The target is the DnaK suppressor protein from Planctomycetota.

Target sequence: MKNESLKKEELEQFRKELLALRERLSGNVRYLTQAALNQNEEGLAGRAGSSIHPAELGSDNYEQEFTLSLVENEKEVLERVDAALKAIEEGTYGKCEMCGQRIPKIRLKAIPYATTCVKCAEESERQASRSE

Starting binder sequence: PPNPARVLRAILRLYREYRREGRGVSRRRFPRAFLVMMEMMERGDIELDEEEIRKRLEEILSQ

Predicted starting complex, target first:
Amino acid sequence: MKNESLKKEELEQFRKELLALRERLSGNVRYLTQAALNQNEEGLAGRAGSSIHPAELGSDNYEQEFTLSLVENEKEVLERVDAALKAIEEGTYGKCEMCGQRIPKIRLKAIPYATTCVKCAEESERQASRSE
Amino acid sequence: PPNPARVLRAILRLYREYRREGRGVSRRRFPRAFLVMMEMMERGDIELDEEEIRKRLEEILSQ
């Protein structure tokens, strides 16, 4: 009784969560992008002069690069949120895209944009680590 | 809503500390920790100071 597909009310609740998350992620992307630009400007905009050693410039770029990596991660999650919203519209939300089995509700409550069950997610991570 | 500036400052501080100490810095774990922290604070409707955020980020990074 407890392993069937999501009910209409549950789908609507997840849709609301995904829409709210999409809005917040978009705001995070905008904020983090601006923060990365400000870090570069403060480091290069002649904070009193132009005698910047290469090591110091590298340090400023380093923090900008890291902040931009946060942007990339947020954008990746945003793409998954959009895909999950589309899956709700198509009636496939909650099905693992690798094996087709239902993703447990507890996993969807923790990660509403999850597209794989725990087993397939672990398999994907194992393969990614092996190719490093 | 939680202030992303506090989380960004806390995670950058941790990142600098890990680099200075020669500890491994995961290109996936650190950006993911920012996202997880923001989600925790938004879902919990809680506001933490930077030291509490830092401690929570370290817990996330150790998982």

All structures, and all verdicts on whether binding rises, falls or holds, are computed rather than measured.

Trial 1 introduces Y15M, R19I and P31Y into the binder, and their predicted effect is to weaken binding. In the starting design, Y15 lies against target Y62 and F66, R19 against target Y62, and P31 against target S69, L70 and N73. The variant cannot be placed reliably. Tyrosine may be too bulky for the proline's site, but the other mutations could equally be responsible.

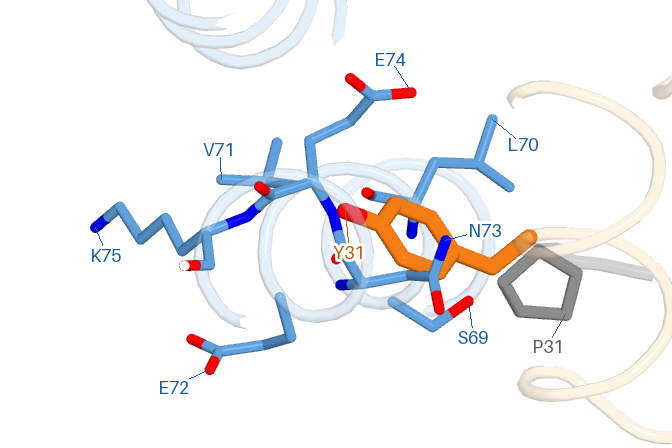
P31Y near target S69, L70 and N73, overlaid on the earlier pose, with the old side chain gray, the new one orange and target residues blue. Dashes in these pictures mark polar contacts in a single prediction; only those that persist from model to model count as bonds in the text.

In trial 2, the binder with L12I, R19P and E39D is a far weaker predicted hit than the running best. L12 originally meets target F66, whereas E39 only grazes the target. No dependable pose emerges, although proline at position 19 plausibly disrupts the first helix as well as removing the side chain that meets target Y62.

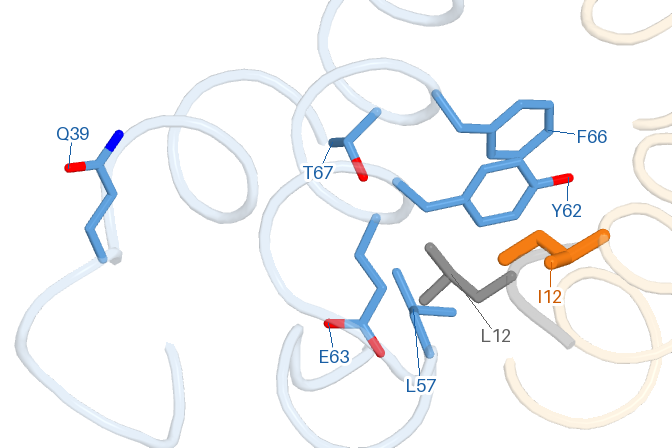
L12I beside target E63, F66 and T67.

Trial 3 combines R19E, R28F and F30S, and the computed consequence is greatly weakened binding. R28 contributes little contact beforehand, but R19 and F30 cover target Y62 and F66, respectively. The new arrangement is uncertain; poorer coverage of these aromatic rings is one possible cause.

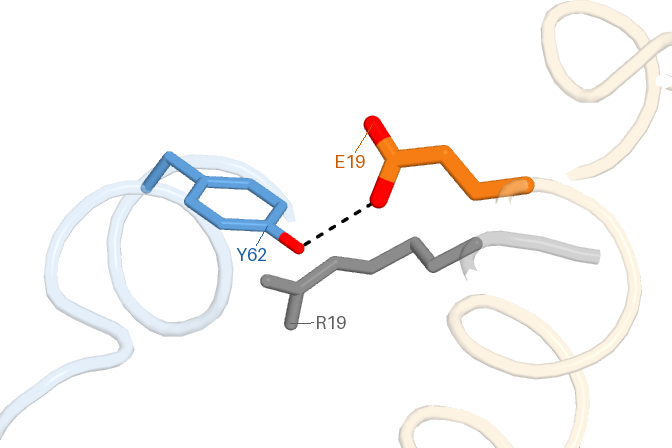
R19E beside target Y62.

In trial 4, the A5L, Y15I and L35F variant seems, by prediction, to bind far more strongly than the running best. L5 keeps the contact with target Y31, and I15 those with target Y62 and F66. Where L35 met target V77, F35 lies against target L70, N73 and E74, and the pose shifts so that P4 reaches target N28 and L32. The larger hydrophobic side chains may fill the interface better, though no mutation is isolated. All three are carried forward.

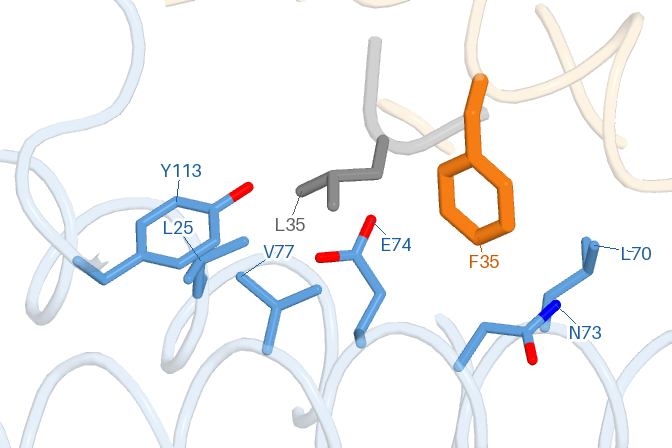
L35F among target L70, N73, E74 and V77.

Trial 5 makes N3M, P4S and I11V, which are predicted to leave binding about as it is. Position 3 has no stable contact in either form, and V11 still meets target F66. S4 largely withdraws from target N28, Y31 and L32, while binder P2 picks up the Y31 contact, suggesting an adaptable N-terminus. The mutations are not kept.

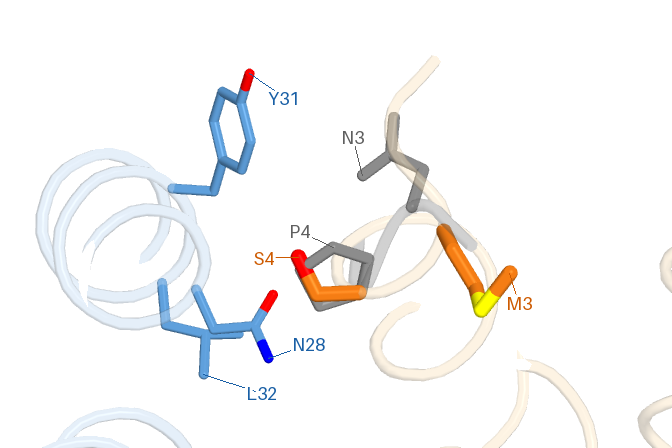
P4S and N3M with target N28, Y31 and L32.

With R16Y, R27M and E42L, the binder of trial 6 is modelled as a far weaker hit than the running best. R27 has no stable partner, but R16 forms a salt bridge with target E63, and E42 another with target R24. The variant has no reliable pose, perhaps because neither replacement can maintain its charge pair.

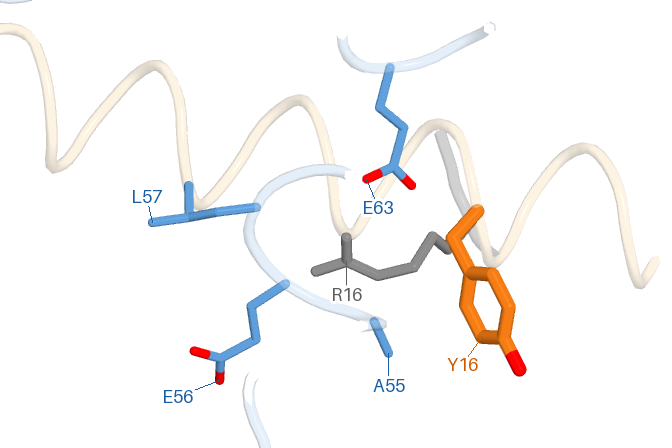
R16Y, overlaid on the earlier pose, near target E56, L57 and E63.

The expected consequence of L8Y, F35H and E42I in trial 7 is weakened binding. L8 sits against target L32, F66 and T67; in a shifted pose, Y8 keeps these, adds target Y31 and L70, and hydrogen-bonds to target Q39 and T67. However, H35 and I42 both lose steady contact, which apparently outweighs any local gain.

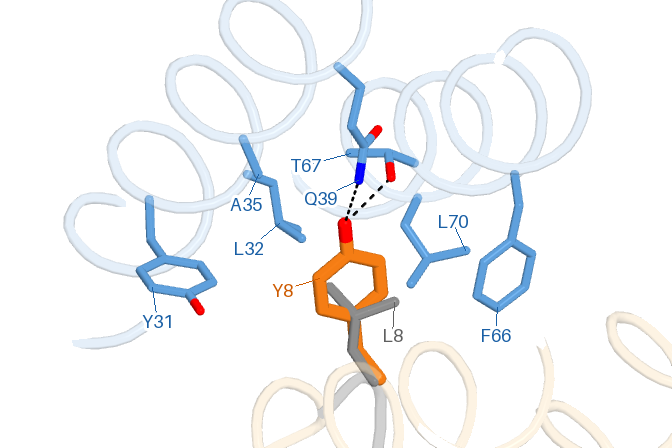
L8Y near target L32, Q39 and T67, with the old binder overlaid on the new pose.

In trial 8, the L8Y, L12Y and R27Y variant appears in the model to bind far less strongly than the running best. Both leucines contact target F66 from successive helical turns, while R27 is unengaged. Two tyrosines may crowd this patch, but there is no trustworthy pose to confirm it.

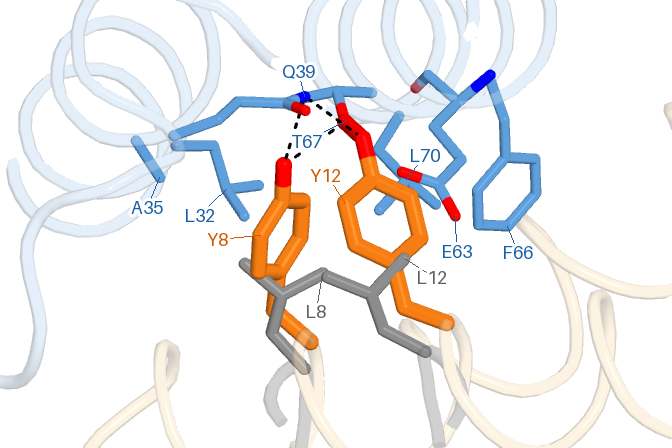
L8Y and L12Y around target E63, F66 and T67.

What P4L, L5M and M38I do in trial 9 is leave predicted binding roughly unchanged. L4 retains target N28 and L32, M5 only brushes target Y31, and I38 loses an already marginal contact. Binder P1 now meets target Y31, possibly offsetting contacts lost by binder L8 and F34. The trial 4 design remains the running best.

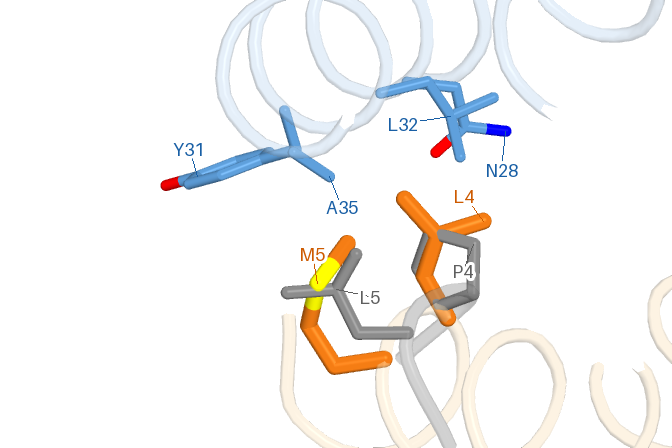
P4L and L5M beside target N28, Y31 and L32.

Trial 10 gives the binder P4A, L8Y and F35H, making it a weaker predicted hit than the running best. A4 retains only target N28, and Y8 again hydrogen-bonds to target Q39 and T67. H35 leaves the patch around target L70 and merely skims target Y113. The resemblance to trial 7 suggests a cost from Y8, H35 or both, even with binder E42 intact.

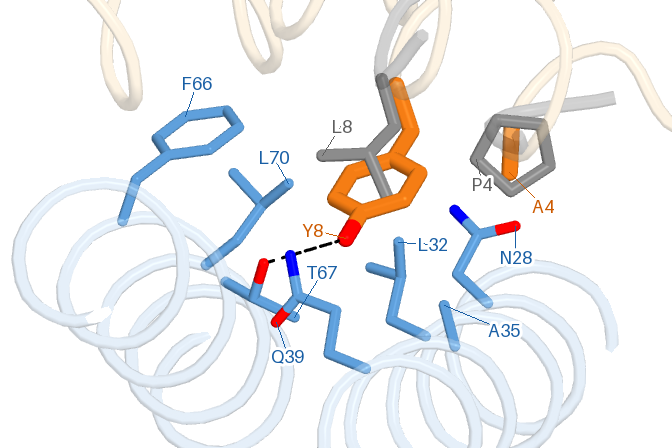
L8Y and P4A with target N28, L32, Q39 and T67.

For F30V, F34M and F35N in trial 11, the computed consequence is greatly weakened binding. These phenylalanines of the second helix together cover target L32, F66, L70, N73 and E74. The variant cannot be positioned with confidence, consistent with the loss of a broad hydrophobic face.

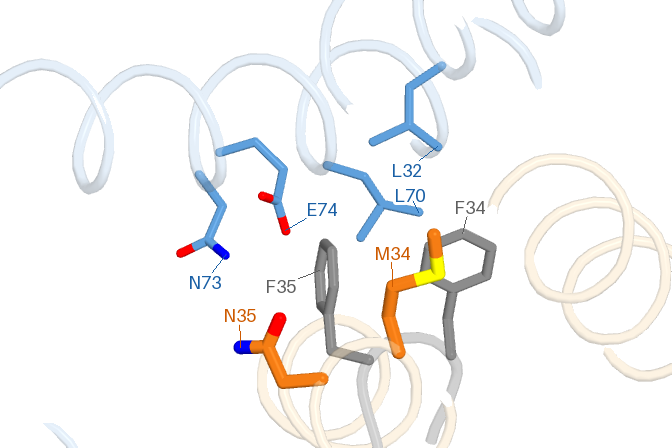
F35N and F34M near target L32, L70, N73 and E74.

The L8F, L12H and P31A variant of trial 12 is predicted to bind far less strongly than the running best. All three original residues touch target F66, and their replacements yield no dependable pose. As in trial 8, rings at both positions 8 and 12 may fit poorly there.

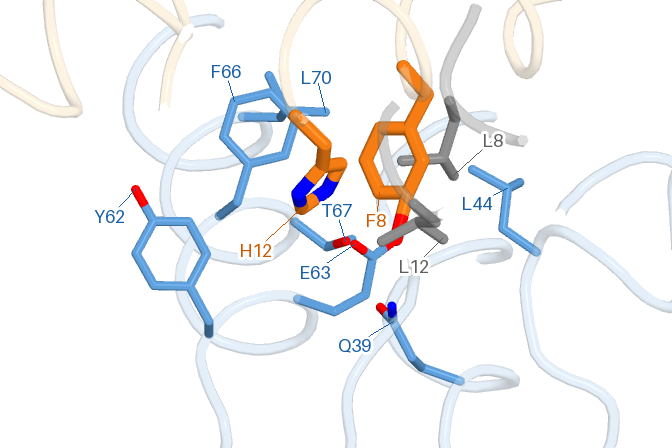
L8F and L12H around target E63, F66 and T67.

Trial 13 introduces P2S, F35L and E42A, whose modelled effect is to weaken binding. Position 2 stays unengaged. L35 retains target E74 but loses L70 and N73, while A42 touches target R24 without a salt bridge. Reduced packing, the lost charge pair or both could account for the decline.

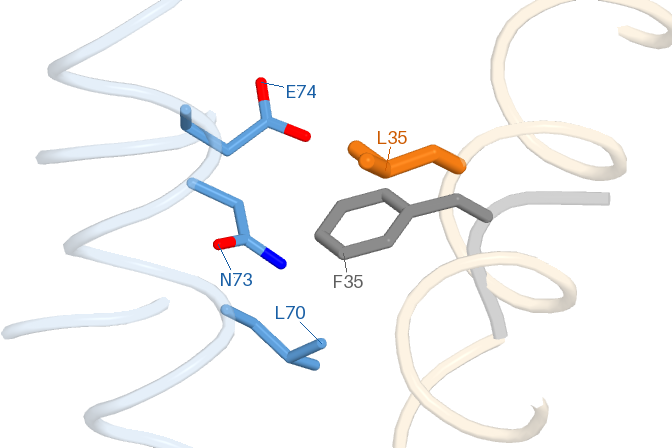
F35L beside target L70, N73 and E74.

In trial 14, the binder with L8H, I15Y and E42Y is a stronger predicted hit than the running best. H8 trades target F66 for Y31 and hydrogen-bonds to target T67. The restored Y15 meets target Y62 and F66, and Y42 lies against target R24 with a hydrogen bond in place of the salt bridge. The pose shifts, and the backbone of binder P31 regains a hydrogen bond to target N73. Side chains that combine packing with polar bonding may suit these sites, though their contributions cannot be separated. All three mutations are carried forward.

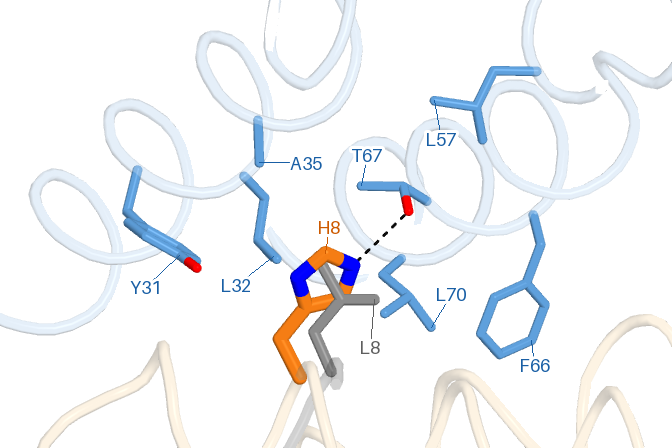
L8H among target Y31, L32, F66 and T67.

The predicted consequence of L12G, P31Y and F35N in trial 15 is greatly weakened binding. G12 scarcely reaches target F66, and Y31 keeps the proline's neighbours but loses the backbone bond to target N73. F35, which rests on target L25 and V77 in the running best, gives way to an asparagine hydrogen-bonded to target E74. New polar contacts seem insufficient to replace the lost packing, and glycine may also loosen the helix.

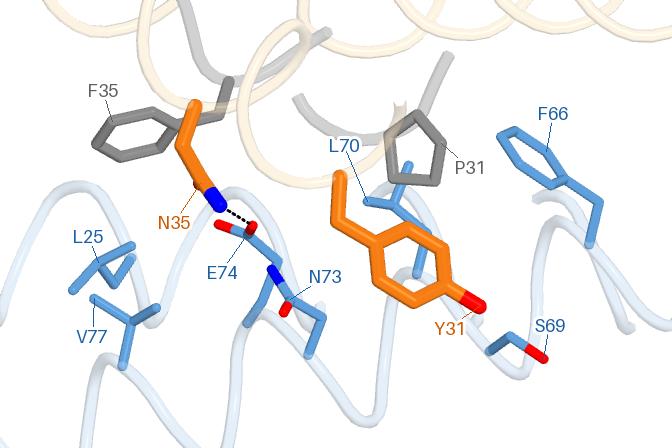
P31Y and F35N near target L25, N73, E74 and V77.

In trial 16, the L12K, R19K and P31A variant is expected to bind about as strongly as the running best. K12 keeps target F66 and forms a salt bridge with target E63, while K19 still meets target Y62. A31 preserves the backbone bond to target N73. Lysine's long hydrocarbon stem probably supplies the packing, and new salt bridges from binder R27 and R28 may help. The mutations are not adopted.

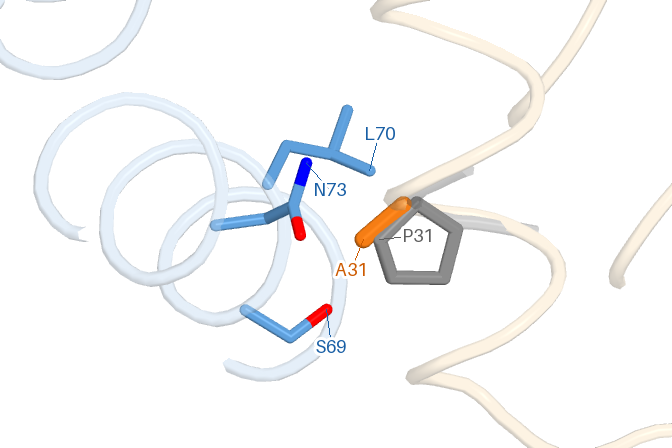
P31A beside target S69, L70 and N73.

What P4Y, I11Q and F34N do in trial 17 is greatly weaken predicted binding. Y4 and Q11 still meet target Y31 and F66, respectively, but N34 keeps only target L70, losing L32 and E74. Removal of the phenyl ring is a plausible cause, although polar glutamine against target F66 may contribute.

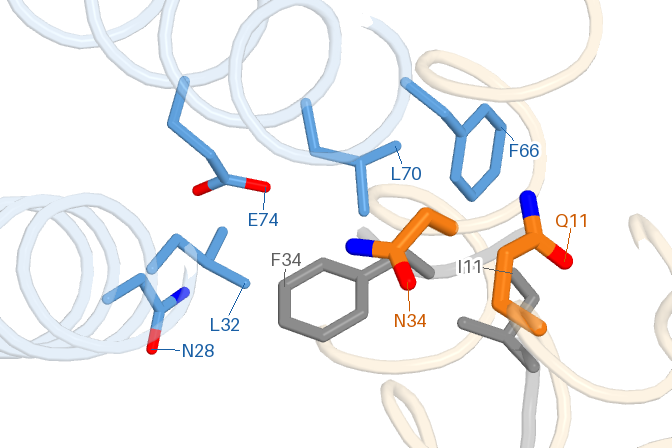
F34N and I11Q with target L32, F66, L70 and E74.

The best design overall is that of trial 14. It differs from the start by A5L, L8H, L35F and E42Y and is predicted to bind far more strongly.

Final binder sequence: PPNPLRVHRAILRLYREYRREGRGVSRRRFPRAFFVMMEMMYRGDIELDEEEIRKRLEEILSQ

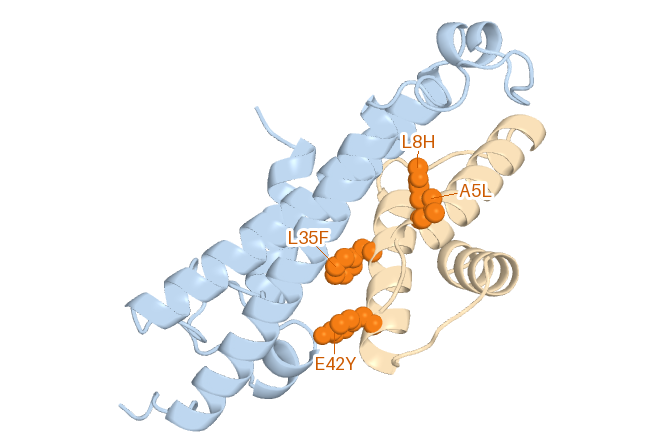
The final complex, with the target pale blue, the binder pale orange and side chains that differ from the start as orange spheres.

Against this target, the predictions favor a largely hydrophobic two-helix face supported by a few polar contacts, although each positional preference is inferred from combined mutations. Binder positions 11, 12, 15 and 30 cover target F66 with aliphatic or aromatic side chains; valine is tolerated at 11, lysine at 12, and isoleucine or tyrosine at 15. Phenylalanine is favored at 34 and 35, toward target L32 and L70 and target L25 and V77, respectively. Leucine at 5 and histidine at 8 suit the region around target Y31, and a compact proline or alanine at 31 permits the backbone bond to target N73. The favored polar residues are arginine at 16 for target E63, arginine or lysine at 19 along target Y62, and tyrosine or glutamate at 42 for target R24.

The binder's N-terminus tolerates variation. By contrast, the predictions disfavor designs with smaller or polar replacements for the interface phenylalanines, tyrosine or phenylalanine at 8, glycine or a ring at 12, tyrosine at 31, or a purely aliphatic residue at 42. Added hydrogen bonds do not appear to compensate for lost hydrophobic packing.